# Mutating a nanobody against a Capnocytophaga LytTR-type protein

The target is an HTH LytTR-type domain-containing protein from Capnocytophaga, possibly just one domain of it: MYVEAILNPNYVLMTQEGTYLVEYLIGEVVFTTSISRAMIFTDLHVAHRFKTLLYERFRIKVSVNTYIY

The starting binder is a 124-residue nanobody: QVQLVESGGGLVQTGDSLRLSCAASGRTFSVYAVGWFRQAPGKERELVAAISSTGERTYYADFAKGRFTISRDNAKNMLYLRMSSLKPEDTAVYYCAADLFRPGNSPEADADYWGQGTQVTVSS

Structure prediction before any mutation:
Amino acid sequence: MYVEAILNPNYVLMTQEGTYLVEYLIGEVVFTTSISRAMIFTDLHVAHRFKTLLYERFRIKVSVNTYIY
Amino acid sequence: QVQLVESGGGLVQTGDSLRLSCAASGRTFSVYAVGWFRQAPGKERELVAAISSTGERTYYADFAKGRFTISRDNAKNMLYLRMSSLKPEDTAVYYCAADLFRPGNSPEADADYWGQGTQVTVSS
Repeated sequence: MYVEAILNPNYVLMTQEGTYLVEYLIGEVVFTTSISRAMIFTDLHVAHRFKTLLYERFRIKVSVNTYIY
Repeated sequence: QVQLVESGGGLVQTGDSLRLSCAASGRTFSVYAVGWFRQAPGKERELVAAISSTGERTYYADFAKGRFTISRDNAKNMLYLRMSSLKPEDTAVYYCAADLFRPGNSPEADADYWGQGTQVTVSS
């Protein structure tokens, strides 16, 4: 395994219940227990922006978790 | 974080078809719900169509249903709107927009990133 995946991780957004953000469209937000369907962030700033957005607009709390597949 | 540039507008006749394109820059296009808005002079900007990040969910305003088709290509960072059976009332500036959310109490969709717009003019 190359060290590039460890140095440049991807990120997912996860609820306390262990579900992952999949996608959204105009007032709909989709979560899944399947990490294979999770929205993958390659930029940490964007992941944190979505975390803030989910709380501000939907009152949904998530954590930004590293994801190495 | 994302820049959007529309193209494909122009002057056409009633009944014509036209395809609008939106080129996105940046690494994050694929995470955003995106869509098309339009604004005619003296009118409020209105949502035309929207599509989810995966492309699996779409929304069309009533005036667009059956005539317009939204699509996206995440590999190329492109958003498209194919418009057919165009009418003079479709005359407007069309905007590409990204990060489409509808706040819980808001009746209208809003977006954080906007293109500069492309003019579509439909003559009778």

The site combines a strand and loop at target residues 22–30, a patch around Arg37 and Met39, and a helical face bearing Val46, Arg49, Phe50, Leu53 and Arg57. Numbering runs sequentially along each chain, with no antibody scheme. All structures and binding outcomes here are computer predictions rather than measurements.

Changes are always to the nanobody. Each mutant is built on and compared with the incumbent, the best design so far.

1. Tyr32Val in CDR1 comes with Arg102Leu, Gly104Trp and Ala109Tyr in CDR3. Tyr32 rests on the target's Phe50, Arg102 and Ala109 lean on its Ile26, and Gly104 grazes its Arg57. Predicted affinity falls sharply. No reliable pose emerges, and the blame cannot be divided among the changes.

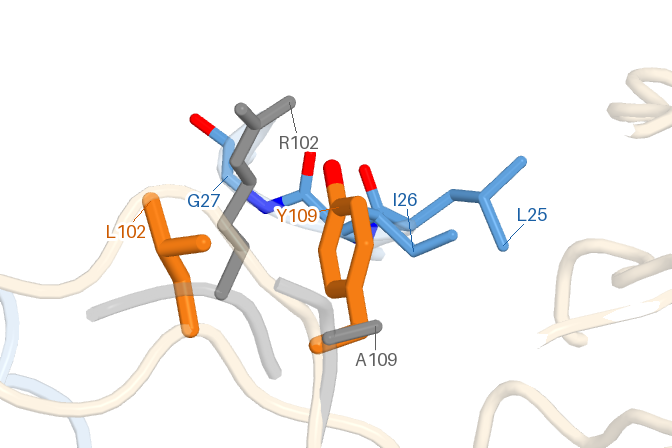
Ala109Tyr and Arg102Leu laid onto the earlier pose near target Leu25, Ile26 and Gly27, with old side chains gray, new ones orange and target residues blue. The close-ups each come from a single predicted structure, whose polar contacts are dashed; the text follows the consensus of the predictions, so the two can differ.

2. Val31Trp enlarges a CDR1 residue nestled against the target's Met39, Phe41 and Phe50. The change is predicted to be very damaging. The complex has no dependable pose, perhaps because an indole ring is too large for the space valine fills.

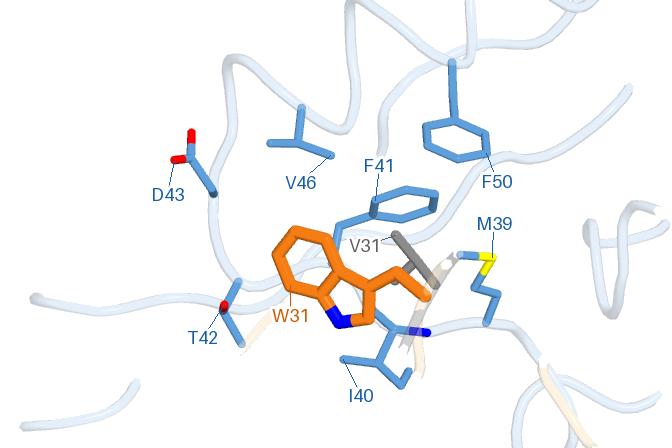
Val31Trp beside target Met39, Phe41 and Phe50.

3. Val31His alters that same contact, together with Ala33Trp, Ser53Asn and Asp112Phe. Ala33 sits against the target's Tyr24 and Leu25, Ser53 brushes its Val22, Glu23 and Met39, and Asp112 forms a salt bridge with its Arg49. The set is computed to be highly unfavorable. Its placement is uncertain, and either crowding or the lost charge pair could contribute.

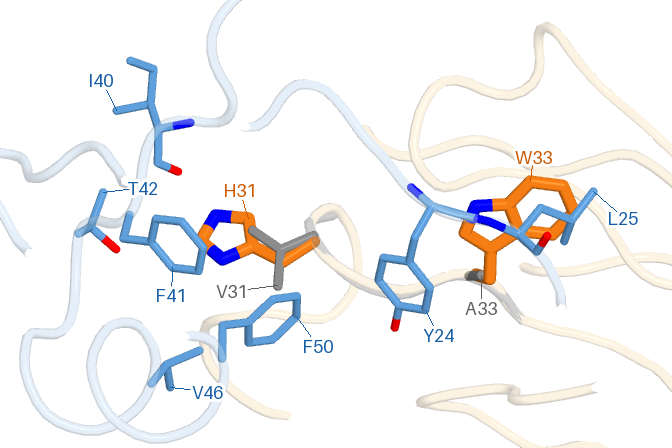
Val31His and Ala33Trp laid onto the earlier pose near target Tyr24, Leu25 and Phe50.

4. Ser53Arg replaces that lightly engaged CDR2 serine, alongside Asp99Glu, Arg102Pro and Pro103Gly in CDR3. Asp99 bonds to the target's Tyr24 and Arg49, Arg102 meets its Ile26, and Pro103 has no lasting contact. Predicted affinity rises steeply, and this becomes the incumbent. The pose shifts. Arg53 hydrogen-bonds to the target backbone at Val22 and Arg37, pairs with Glu23 and lies against Met39. Pro102 settles among the target's Tyr24, Phe50, Leu53, Leu54 and Phe58, while its backbone bonds to the target's Arg57. Gly103 bonds backbone to backbone with Ile26, and Glu99 only skims Val46. A polar anchor and a hydrophobic one plausibly help together, but no single change can be credited here.

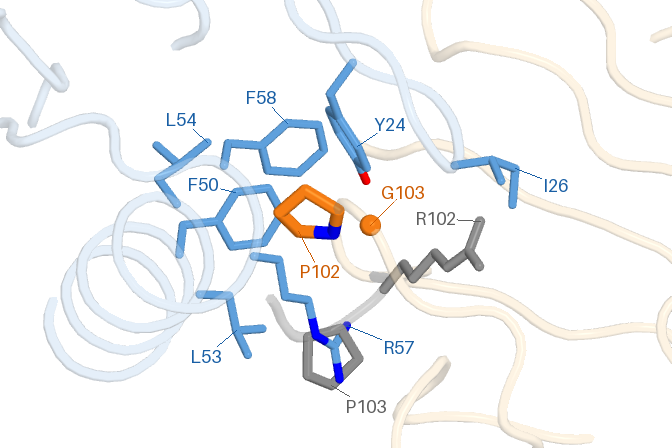
Arg102Pro and Pro103Gly near target Tyr24, Ile26, Phe50 and Leu53, with the old binder laid onto the new pose.

5. Pro102Leu puts a larger, more flexible side chain into that hydrophobic cluster. Predicted affinity drops a long way. Leu102 keeps only a glancing contact with the target's Leu53. Hydrophobicity alone seems insufficient: proline's ring restricts the backbone and may shape the loop to fit.

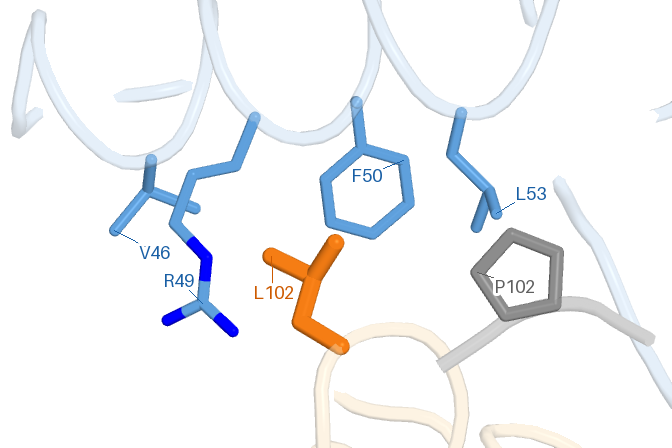
Pro102Leu near target Val46, Phe50 and Leu53, with the old binder laid onto the new pose.

6. Arg53Leu swaps out the arginine that reaches the target's Val22, Glu23, Arg37 and Met39. This is computed to be strongly unfavorable, and no convincing pose is found. Leucine could still lie against methionine, but its side chain offers neither hydrogen bonds nor charge, the likely deficit.

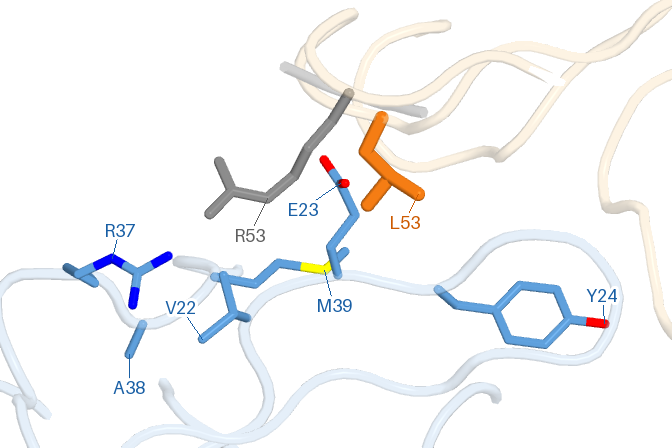
Arg53Leu among target Val22, Glu23, Arg37 and Met39.

7. Glu108Phe changes a CDR3 residue with no persistent target contact. It is predicted to be advantageous and joins the incumbent. Phe108 makes no stable contact either. Elsewhere, the binder's Glu56 gains a salt bridge to the target's Arg37, and the binder's Arg57 meets Val30, while Tyr32 leaves the target's Met39, Phe41 and Val46. The effect appears indirect, and the contacts do not establish its cause.

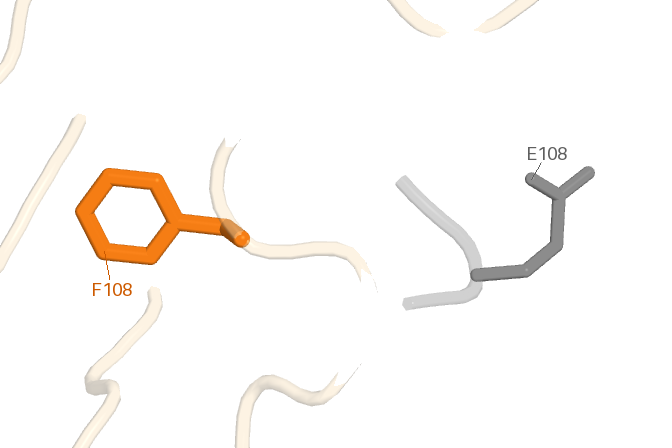
Glu108Phe, with the old binder laid onto the new pose and no target residue close enough to draw.

8. Glu99Asp restores the original, shorter acid where glutamate now just grazes the target's Tyr24. The reversal is predicted to be severely damaging. Asp99 lies loosely near the target's Arg49 and Phe50, and the binder's Asp112 regains its salt bridge. However, Phe101 loses the target's Val46, Pro102 loses Phe50, and Pro107 loses Ile26. Glutamate's extra length may help position CDR3.

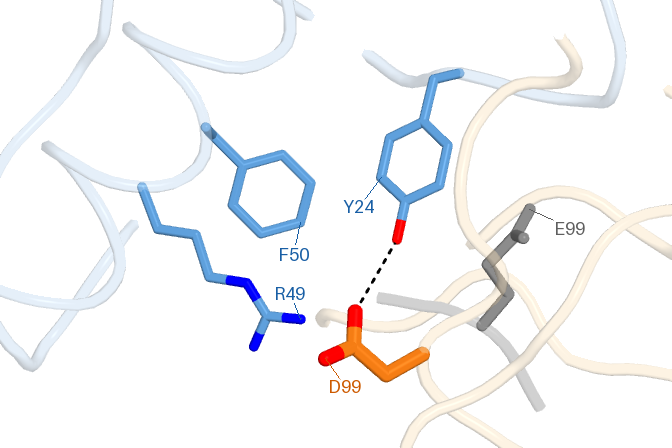
Glu99Asp near target Tyr24, Arg49 and Phe50.

9. Phe101Tyr adds a hydroxyl to a CDR3 ring lying on the target's Val46, Arg49, Phe50 and Leu53. The change is predicted to be tolerated, with essentially no difference, so the incumbent keeps phenylalanine. Tyrosine has the same partners, suggesting that the ring does the work.

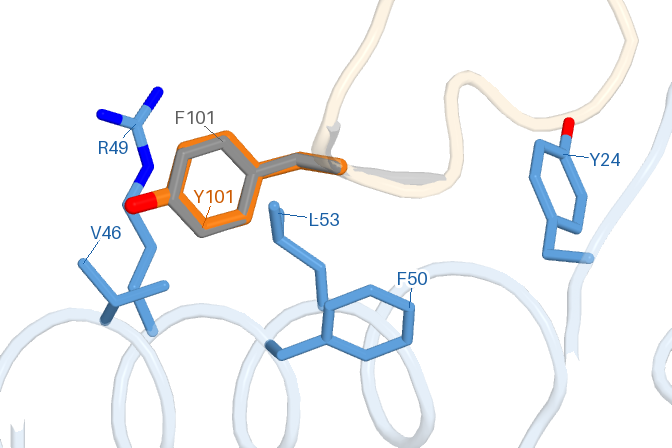
Phe101Tyr against target Val46, Arg49, Phe50 and Leu53.

10. Leu100Ile moves the branch point of a side chain lightly touching the target's Met39, Val46 and Phe50. Predicted affinity falls. Ile100 presses on Val46 and makes a backbone hydrogen bond to Tyr24, so the contacts do not explain the loss. Branching nearer the backbone may suit the loop less well.

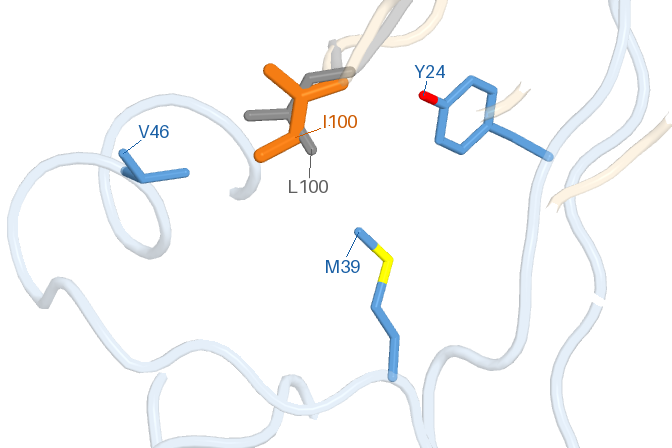
Leu100Ile near target Tyr24, Met39 and Val46.

11. Val31Phe, Ser52Asn, Tyr59Phe and Phe101Trp span all three CDRs. Val31 now skims the target's Met39 and Ile40, Ser52 hydrogen-bonds to its Glu23 and touches Leu25, Tyr59 rests on Ile26, and Phe101 covers the helix. Together they are computed to be very unfavorable. No trustworthy pose results; added bulk at 31, 52 or 101 could be responsible.

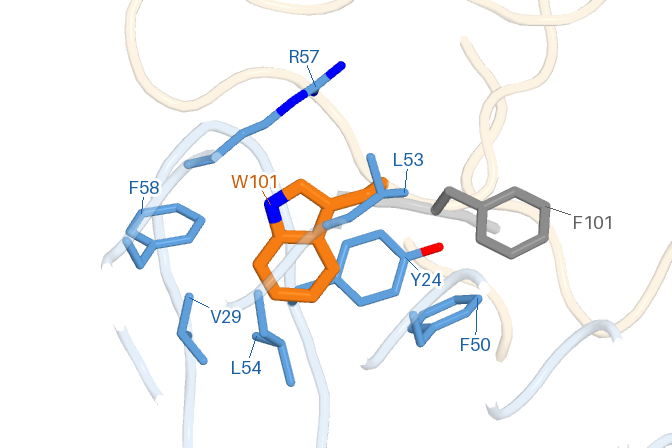
Phe101Trp near target Tyr24, Phe50, Leu53 and Phe58.

12. Ala33Leu, Leu100Phe, Phe101Ile and Gly104Lys replace the ring on the helix and residues with faint contacts: Ala33 to the target's Tyr24 and Leu25, Leu100 around its Val46, and Gly104 to its Arg57. Predicted affinity falls heavily. Leu33 meets Tyr24 and Phe100 reaches Met39, Phe41 and Val46, but Ile101 misses the target's Leu53. Losing the ring or placing lysine near the target's Arg57 might outweigh the added packing.

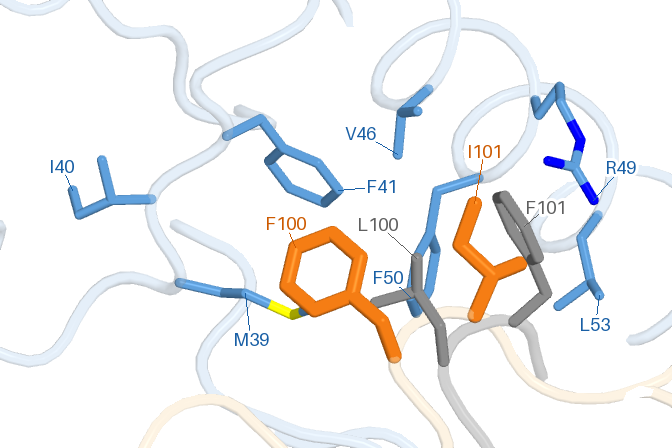
Phe101Ile and Leu100Phe near target Met39, Phe41, Val46 and Phe50.

13. Ser52Thr adds a methyl group to the serine that bonds to the target's Glu23 and abuts Leu25. A large loss of affinity is predicted, with no credible pose. Threonine keeps the hydroxyl, so the likely problem is a tight fit against the strand.

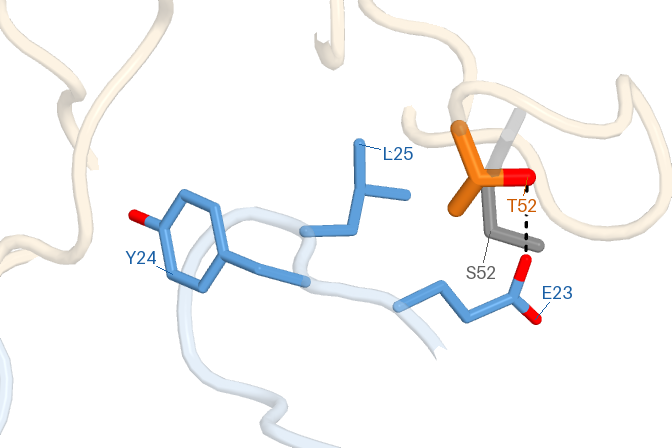
Ser52Thr beside target Glu23, Tyr24 and Leu25.

14. Thr54Val exchanges a hydroxyl for a methyl in a CDR2 residue that bonds to the target's Glu23 through both backbone and side chain. It is predicted to be highly damaging. Val54 keeps the packing and backbone bond but loses the side-chain bond, and Arg53 lets go of the target's Arg37 backbone. Since the two residues are similar in shape, the hydroxyl probably makes the difference.

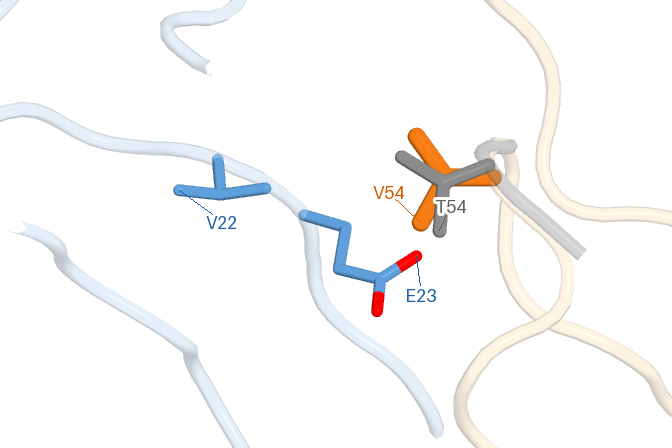
Thr54Val beside target Val22 and Glu23.

15. Gly103Asp puts an acid where glycine now brushes the target's Tyr24 and Arg57. Down goes predicted affinity, by a wide margin. Asp103 forms a salt bridge with that arginine, yet Pro102 loses the target's Tyr24 and Phe101 loses its Arg49. Glycine's backbone freedom may be worth more than the charge pair.

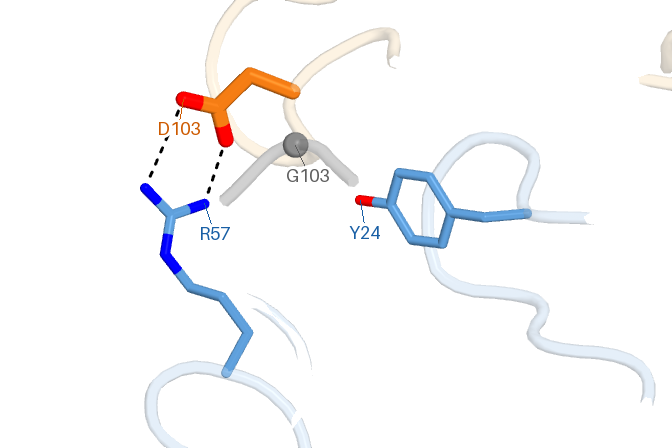
Gly103Asp near target Tyr24 and Arg57.

16. Ser52Pro and Thr54Asn alter the hydroxyl-bearing partners of the target's Glu23, while Leu100Trp and Phe101Leu alter residues facing its Val46 and Phe50. The combination is computed to be deeply unfavorable. The binder finds no secure position, plausibly because both sides of the interface are disturbed at once.

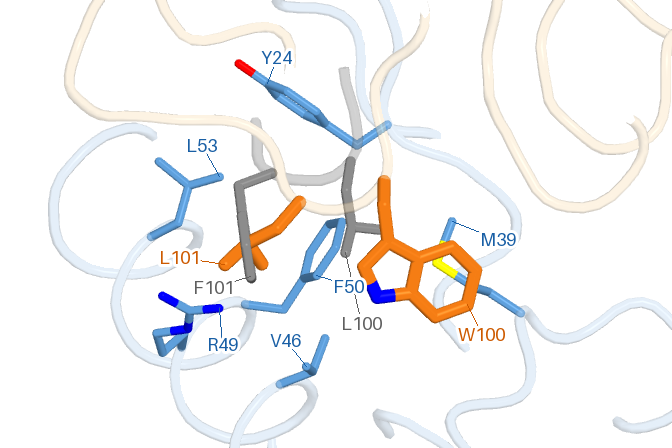
Phe101Leu and Leu100Trp near target Met39, Val46, Phe50 and Leu53.

17. Arg53Ser returns to serine where arginine bonds to the target backbone at Val22, Arg37 and Ala38 and lies along Glu23 and Met39. Predicted affinity falls substantially. Serine makes only fleeting contact with Val22, Glu23 and Met39, and the grip of Phe101 and Pro102 on the helix loosens. Taken with the leucine mutant, this suggests position 53 needs both reach and hydrogen-bond donors.

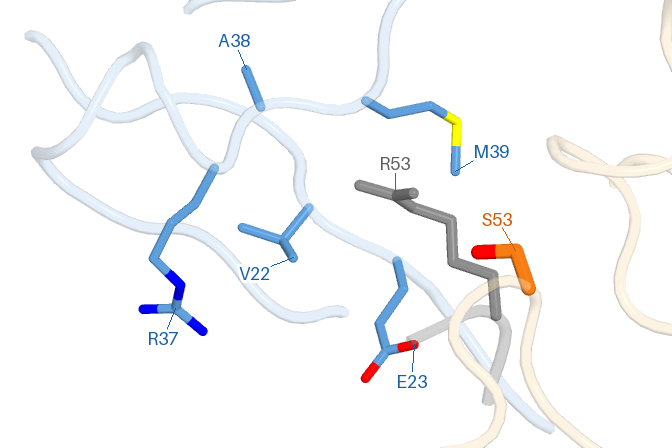
Arg53Ser among target Val22, Glu23, Arg37, Ala38 and Met39.

18. Val31Ile and Gly103Tyr, at lightly touching positions, accompany Glu56Asp and Arg57Ser. The binder's Glu56 pairs with the target's Arg37, and the binder's Arg57 pairs with Glu23 and Glu28 while resting on Val30. The set is predicted to be very damaging. Asp56 keeps its salt bridge, Ile31 and Tyr103 add little, and Ser57 hydrogen-bonds to Glu23 and touches Leu25. The arginine's lost salt bridges and the missing glycine are both suspects.

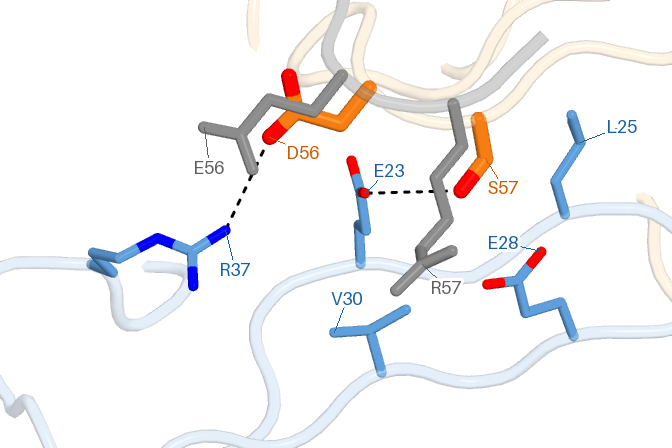
Arg57Ser and Glu56Asp near target Glu23, Leu25, Glu28, Val30 and Arg37.

19. Ala33Leu, Ser52Gln, Glu99Arg and Leu100Glu change a partner of the target's Glu23 (Ser52), residues grazing its Tyr24 (Ala33 and Glu99), and one near its Phe50 (Leu100). Predicted affinity plunges, and the pose is unresolved. Crowding at 52 or a charge facing the hydrophobic surface could explain it, though neither is isolated.

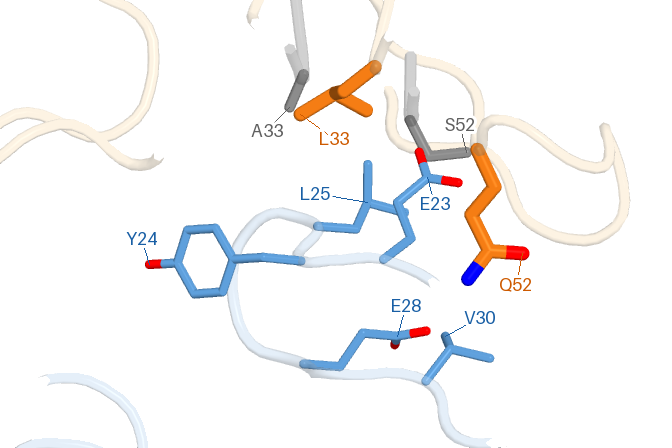
Ser52Gln and Ala33Leu near target Glu23, Tyr24, Leu25 and Glu28.

The best design is mutant 7, carrying Ser53Arg, Asp99Glu, Arg102Pro, Pro103Gly and Glu108Phe. It is predicted to bind far better than the start, with moderate confidence in the modelled interface: QVQLVESGGGLVQTGDSLRLSCAASGRTFSVYAVGWFRQAPGKERELVAAISRTGERTYYADFAKGRFTISRDNAKNMLYLRMSSLKPEDTAVYYCAAELFPGGNSPFADADYWGQGTQVTVSS

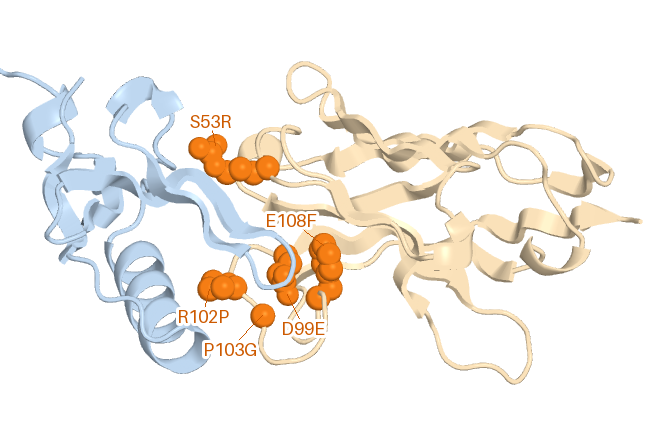
The final complex, with the target pale blue, the binder pale orange and side chains that differ from the start as orange spheres.

Against the target's acidic strand, the predictions favor hydrogen-bond donors in CDR2: a small serine at 52 and a threonine at 54 for Glu23, plus a long arginine at 53 to reach the target backbone. The binder's Arg57 and Glu56 add salt bridges, though neither is tested alone.

Against the hydrophobic surface around the target's Tyr24, Phe50 and Leu53, they favor phenylalanine or tyrosine at binder position 101 and proline at 102. Glu99, Leu100, Gly103 and Phe108 are also preferred, probably for their influence on the loop, since they touch the target little or not at all.

The predictions argue against enlarging position 52, removing the donors at 53 or 54, and adding a salt bridge at the expense of CDR3's hydrophobic fit.